User: How does a small helical protein grip a site of strands and loops where greasy side chains sit among charged ones? The target is the phage ABA sandwich domain-containing protein from Cohnella sp. AR92, and the binder is a 68-residue minibinder.

Target sequence: MNTNDQPGHELNILVAEKVFGYKVYRGVIGRNTERQDGKLIYLDDYSTTWEGMRLVVEEIERRSFEWAIQGKRATVWNDDEGIDEDVKGESSPHALCLAILAALGALEGQRDETAAN

Starting binder: SIRYAGMTEAEVRRLVKTAQSLDDKPIRIVADYLEELLNIPEPSEADFEEIDSLAAHLSAAVANFLAQ

Here is the predicted structure of the unmutated complex.
Amino acid sequence: MNTNDQPGHELNILVAEKVFGYKVYRGVIGRNTERQDGKLIYLDDYSTTWEGMRLVVEEIERRSFEWAIQGKRATVWNDDEGIDEDVKGESSPHALCLAILAALGALEGQRDETAAN
Amino acid sequence: SIRYAGMTEAEVRRLVKTAQSLDDKPIRIVADYLEELLNIPEPSEADFEEIDSLAAHLSAAVANFLAQ
């Protein structure tokens, strides 16, 4: 799989699925039904717009990650988990999406290793 | 018999028709897609799983829409 995903629709789908846990159906997202939000809304532009990036920032903070943006560079880290992802993209939203995806991938890898006896 | 999110196929098709009548374009888009999946002559295991997931989300969205 190409790990340097391009900004746009496909990356937005990946962010919706991996970062937010949403199901995506033809550009529409269905939220987790446990909260009774039962809403179908259009897929956000996480990787291409400032408004979409803000949603990603909010989720990063909800997950207790720290973050920084400097131009087209984004860093997402959690010192307690030993996770530190520093990514350069084509824009700030793009870089941040790549950084949080990398951070969640690293977290998943560590937890799988810990669960293995 | 096959059930999708606790519904029979007939119940899901009725849900689709209701959803298609609502003034909410995201709901109609998903309803149309679900109808396409239901019409697959020989659905794969992945198709059944997607139908199940879509039926659940559409049911919740329709219920939420009508409650407002």

Expert: It has to cover the nonpolar surface while leaving nearby polar groups with partners or access to water. Every structure here is computed, not measured, and so is every outcome, which rests on a prediction model's score for the interface.

From the binder's second helix, Pro26, Ile29 and Val30 gather around the target's Val28, with Pro26 and Val30 also reaching its Leu40. Binder Tyr33 lies against target Tyr25 and Arg26, and binder Glu36 forms a salt bridge with that arginine. From the third helix, Ser53, Leu54 and His57 meet target Tyr25, while Ala61 rests on target Leu40. Each variant is compared with the baseline, the best design so far.

User: What does N64E do in the binder's third helix?

Expert: By the score it is level with the baseline, so it is not kept. Asn64 only grazes the target's Asp37, Gly38 and Lys39, and the glutamate grazes Lys39 alone. Binder His57 gains a hydrogen bond to the backbone of target Gly30, with no evident benefit.

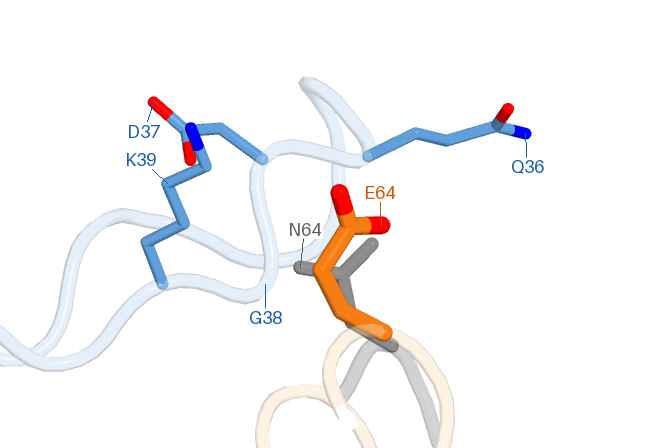
N64E near target Asp37, Gly38 and Lys39, with the old side chain in gray, the new one in orange and the target's residues in blue. Only one of the repeated predictions is pictured each time, with dashes for its possible hydrogen bonds; the text goes by what most predictions agree on, which may be fewer bonds.

User: And L54V, earlier in that helix?

Expert: This variant is superior by the score and becomes the baseline. Both leucine and valine pack against target Tyr25, so the shorter side chain may simply fit the ring more comfortably. The bond from binder His57 to target Gly30 appears again, but it also came with N64E, so it is unlikely to explain the gain alone.

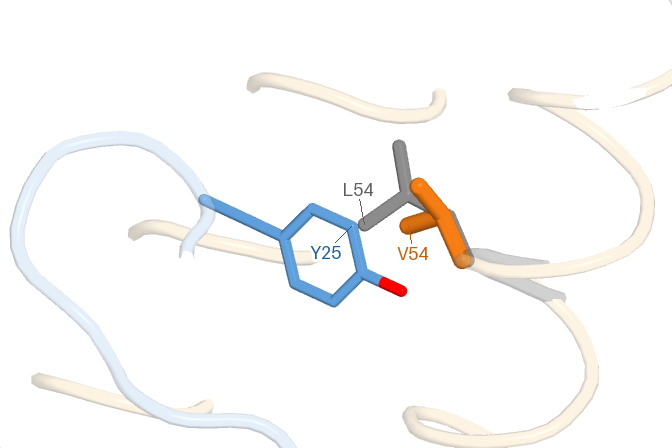
L54V beside target Tyr25.

User: What about N39D, on the second helix?

Expert: The score is essentially unchanged, and Asn39 stays. Neither residue makes lasting contact with the target, which probably explains why the added charge matters so little.

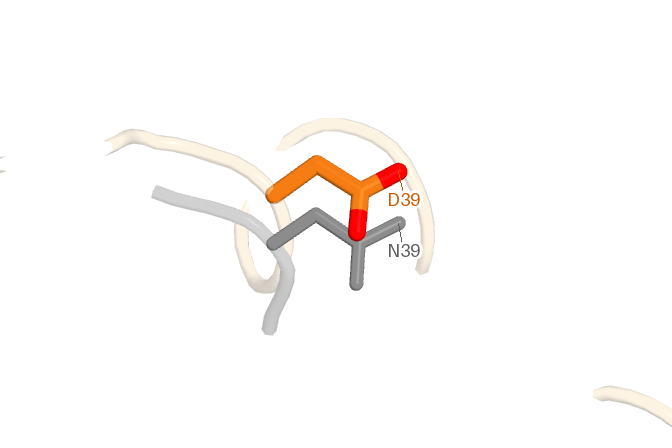
N39D, with no target residue near enough to be drawn.

User: How does I29Y fare on the same helix?

Expert: It is far inferior by the score. Ile29 packs on target Val28. Tyrosine keeps that contact, reaches target Arg26 and hydrogen-bonds to its backbone, but binder Pro26 loses Val28 and binder His57 loses its bond to target Gly30. The large ring seems to make its own contacts at the expense of the surrounding fit.

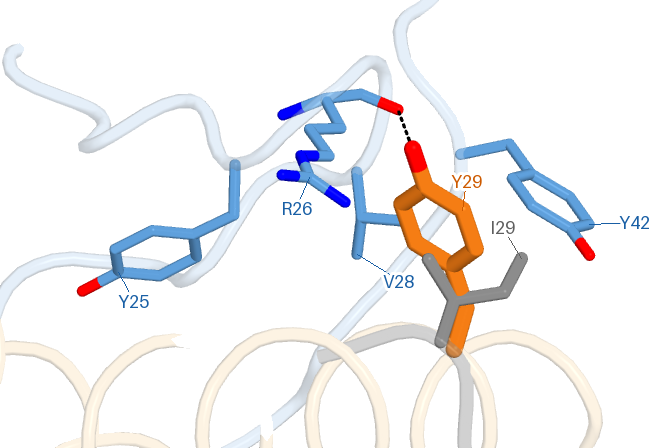
I29Y with target Tyr25, Arg26, Val28 and Tyr42.

User: What happens with E50Q, in the third helix?

Expert: The score cannot separate it from the baseline, so Glu50 remains. Glutamate and glutamine both just brush target Tyr25. They are similar in size and both polar, which suggests that the charge itself is dispensable here.

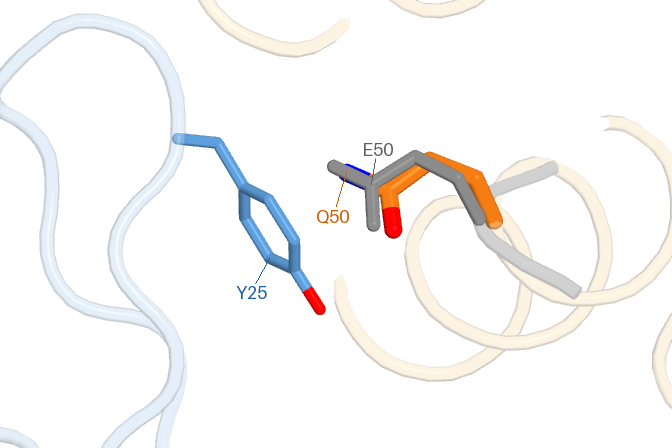
E50Q near target Tyr25.

User: And A61K, further along?

Expert: That variant is inferior by a wide margin. Ala61 packs on target Leu40 and sits close enough for a backbone-to-backbone hydrogen bond with target Gly38. With lysine the model finds no reliable arrangement of the complex, so new contacts cannot be read. A long, charged side chain probably has no room where the two backbones meet.

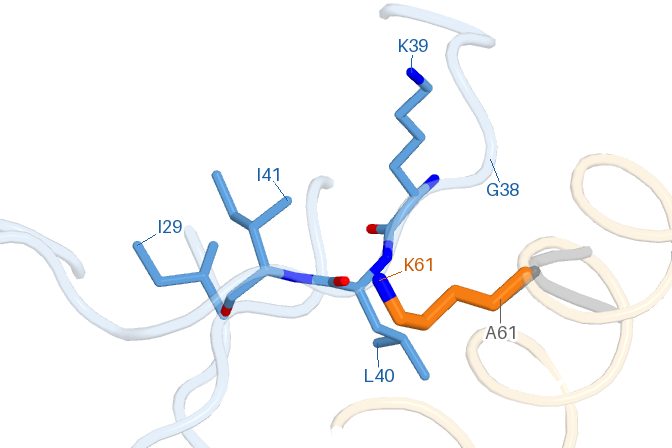
A61K laid onto the earlier design's pose, with target Gly38, Lys39, Leu40 and their neighbors.

User: What does N64E do on the baseline that carries Val54?

Expert: Here it is superior by the score, and it is carried forward. Where asparagine only skims the target loop, glutamate now hydrogen-bonds to the backbone of Gly38 and lies against Lys39, whose positive charge may also suit it. The two tests of this swap differ only at binder position 54, so its value appears to depend on how the rest of the helix sits.

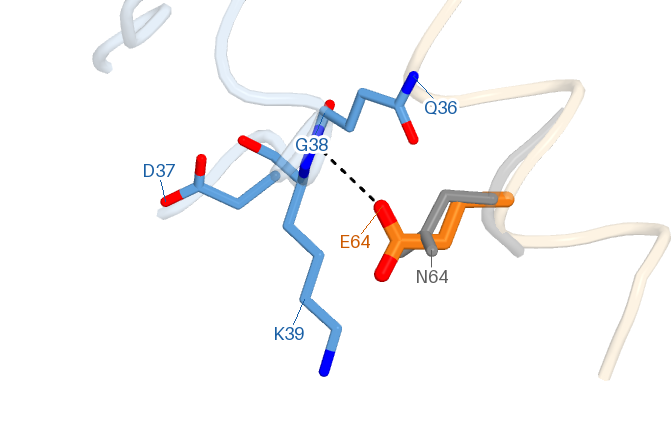
N64E beside the target loop from Gln36 to Lys39.

User: What comes of the charge reversal K25E, in the second helix?

Expert: It ties with the baseline and is left out. Binder Lys25 hardly reaches target Tyr42, whereas glutamate forms a hydrogen bond with it. A bond at the edge of an interface often just replaces one to water, which may be why nothing is gained.

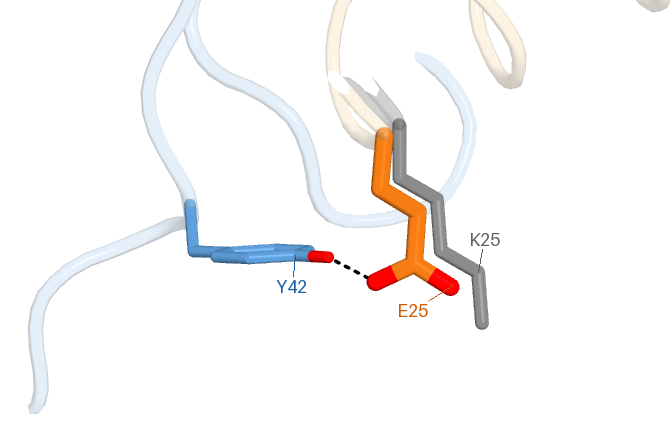
K25E beside target Tyr42.

User: How about an aromatic ring, with E50Y?

Expert: The score rates it inferior. Glu50 has only a glancing contact with target Tyr25, while tyrosine packs against it and hydrogen-bonds to the backbone of target Val24. These added contacts do not explain the decline.

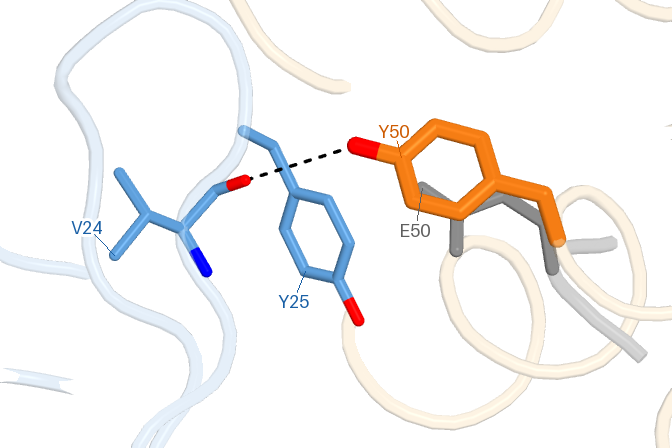
E50Y with target Val24 and Tyr25.

User: What does I29S do?

Expert: It comes out far inferior. The isoleucine's packing on target Val28 dwindles to a faint touch with serine, which is short and polar. Taken with the tyrosine result, this suggests that binder position 29 needs a medium-sized hydrophobic side chain, enough to cover the valine without disturbing its neighbors.

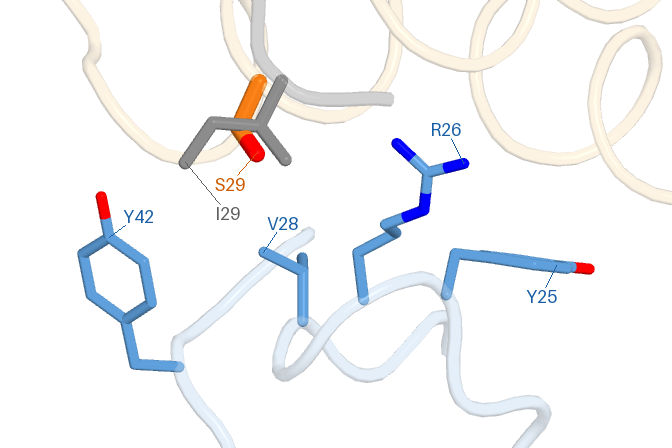
I29S with target Val28 and the nearby Tyr25, Arg26 and Tyr42.

User: And Y33W, one turn along that helix?

Expert: Tryptophan is inferior by the score, so the tyrosine stays. Binder Tyr33 packs on both Tyr25 and Arg26 of the target, but tryptophan keeps only Arg26. Its larger double ring apparently cannot settle against both at once.

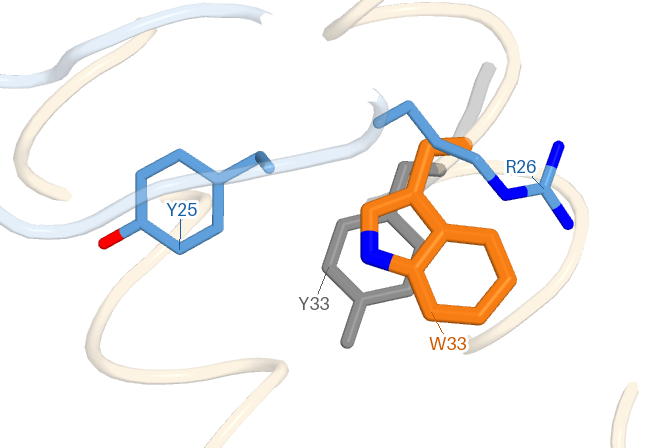
Y33W beside target Tyr25 and Arg26.

User: What is the effect of V54N?

Expert: By the score, the variant is greatly inferior. Val54 packs on target Tyr25, and with asparagine no dependable docking emerges. The two side chains are close in size, so polarity is the likelier trouble: an amide pressed against the ring would give up water, perhaps without finding new partners.

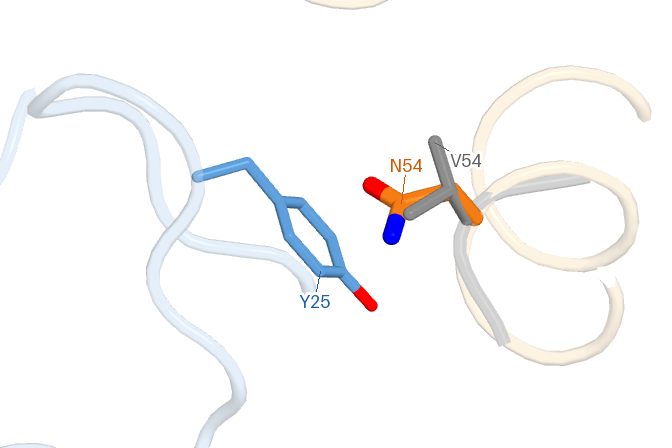
V54N laid onto the earlier design's pose, next to target Tyr25.

User: And next door, S53D?

Expert: It is inferior to the baseline. Ser53 hydrogen-bonds to target Tyr25, whereas aspartate makes only marginal contact with that residue and with target Lys23. Binder Val30 also loses its packing on Tyr25, and binder Glu64 its bond to target Gly38. The small hydroxyl seems to help seat the helix in a way the carboxylate cannot, even with a lysine nearby.

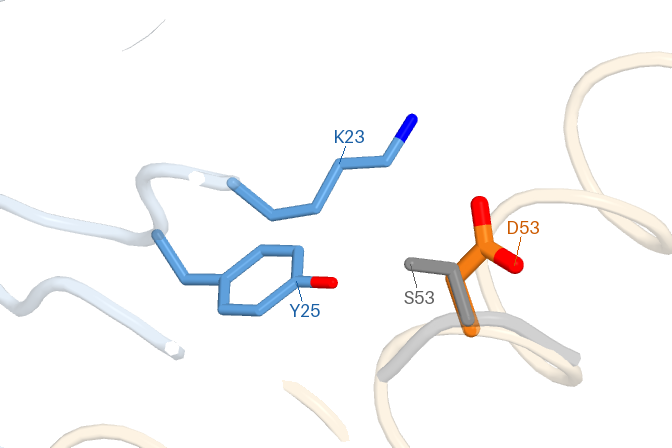
S53D with target Lys23 and Tyr25.

User: How does L58Q turn out, in the same helix?

Expert: The score marks it as far inferior. Leu58 scarcely meets target Leu40, yet with glutamine the model cannot place the binder with confidence. So slight a contact does not account for that. One possibility is that the leucine supports the binder's own hydrophobic core, holding the helices in position.

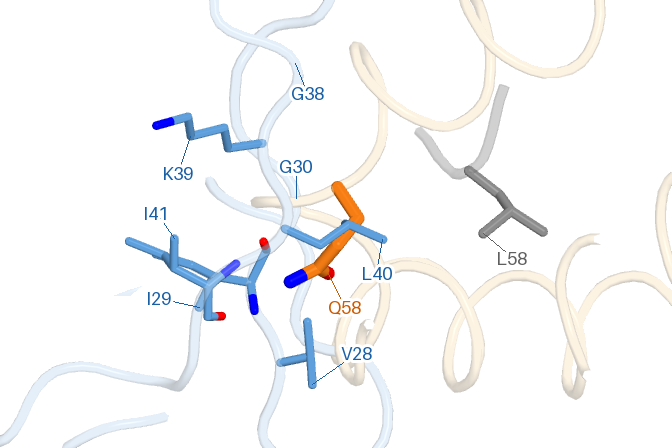
L58Q laid onto the earlier design's pose, with target Val28, Leu40 and surrounding residues.

User: What about V54A?

Expert: Alanine is superior by the score, giving a new baseline that also carries Glu64. Like valine it packs on target Tyr25, and now the binder's backbone at position 54 hydrogen-bonds to that tyrosine too. A methyl group probably lets the ring come closer, and alanine also suits a helix well. A preference for small and nonpolar fits all four residues seen here: leucine, valine, asparagine and alanine.

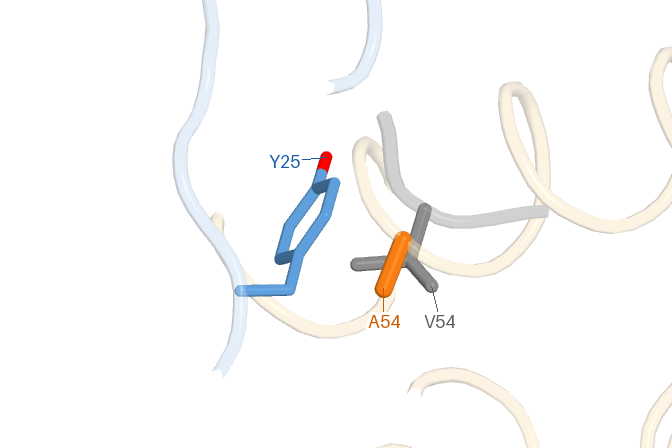
V54A beside target Tyr25.

User: What does E50L do on this baseline?

Expert: It proves far inferior. Glu50 by now packs against target Tyr25, and leucine has no stable contact with the target. With glutamine tolerated and tyrosine disfavored on earlier baselines, this position seems to prefer a flexible, polar side chain, though the contacts leave the size of the drop unexplained.

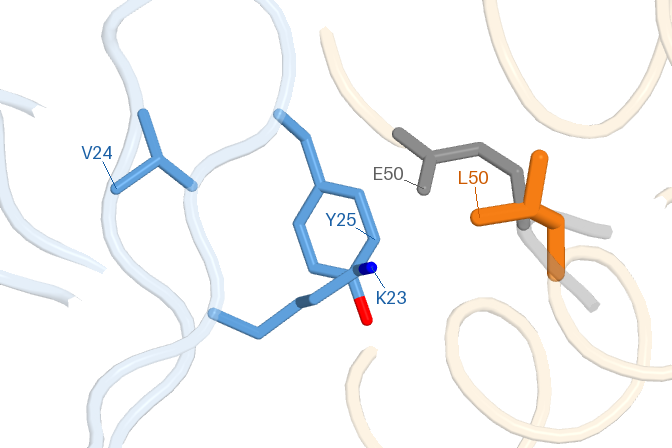
E50L with target Lys23, Val24 and Tyr25.

User: And A61F?

Expert: Phenylalanine is inferior by the score, and by a large amount. Alanine's packing on target Leu40 and its backbone bond to target Gly38 give way to a complex with no trustworthy orientation. Since an uncharged ring fares like lysine, bulk is the likely common cause.

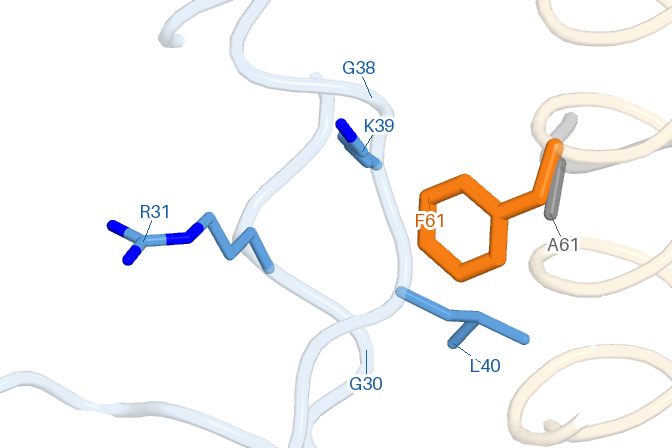
A61F with target Gly30, Arg31, Gly38, Lys39 and Leu40.

User: What happens with E36I, in the second helix?

Expert: The result is far inferior to the baseline. Glu36 makes a salt bridge with target Arg26, which isoleucine cannot form, and the binder's placement becomes uncertain. That points to the charge pair as an anchor, although a beta-branched side chain could also sit poorly in the helix.

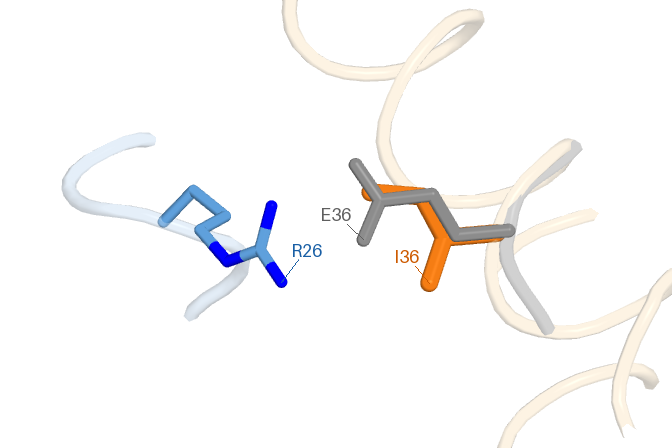
E36I laid onto the earlier design's pose, beside target Arg26.

User: How does A61R fare?

Expert: By the score it is much inferior, and the baseline stands. Alanine fits against target Leu40 with its backbone bonded to target Gly38, whereas arginine yields no convincing pose. Lysine, phenylalanine and arginine differ in chemistry but are all large, so lack of space is the simplest reading.

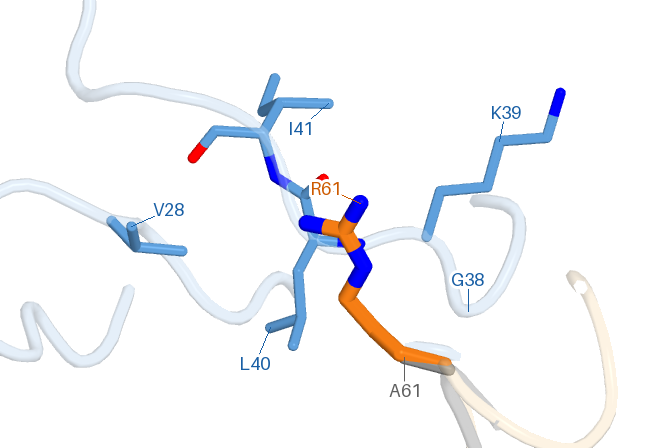
A61R laid onto the earlier design's pose, with target Gly38, Lys39, Leu40 and their neighbors.

User: Which design is best overall?

Expert: It is the one that differs from the start by L54A, reached through valine, and N64E.

Final binder: SIRYAGMTEAEVRRLVKTAQSLDDKPIRIVADYLEELLNIPEPSEADFEEIDSAAAHLSAAVAEFLAQ

It is far superior to the start by the score, and its interface is predicted with confidence. Binder Glu64 still lies against target Lys39, but its hydrogen bond to Gly38 is absent in this model, and it sits near the like charge of target Asp37.

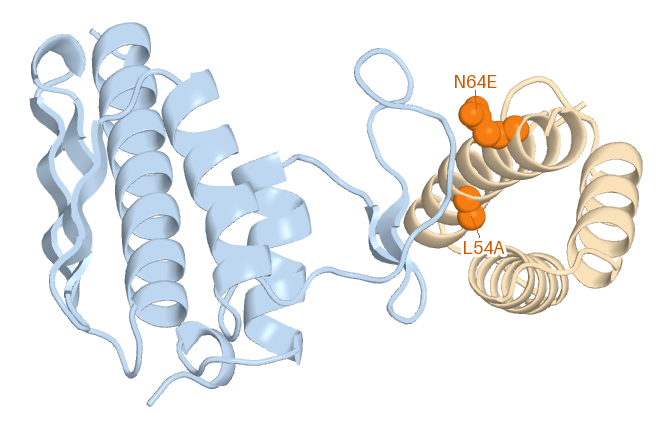
The whole final complex, with the target in pale blue, the binder in pale orange and the side chains that differ from the start as orange spheres.

User: So what does this target want from a binder?

Expert: The predictions favor a close fit around the target's Tyr25. On the binder, that means a small nonpolar residue at 54, serine at 53 for a hydrogen bond, tyrosine at 33 to span target Tyr25 and Arg26, and a flexible polar residue at 50. Binder His57 also meets that ring and bonds to the backbone of target Arg31, though no swap tests it.

Over the target's Val28 and Leu40, they favor compact hydrophobic cover from binder Ile29 and the untested Pro26 and Val30, with Leu58 retained nearby. Binder position 61 is best left as alanine, where the backbone approaches target Gly38. Among the charges, they favor glutamate at 36 facing target Arg26 and, once position 54 is trimmed, glutamate at 64 beside target Lys39.

They disfavor bulk at binder position 61, larger rings at 29 or 33, serine at 29, polar amides at 54 or 58, aspartate at 53, leucine or tyrosine at 50, and giving up the salt bridge at 36. Extra contacts alone do not raise the score here, and the predicted gains come from making room for the target's tyrosine and then engaging the loop at the far end of the same helix.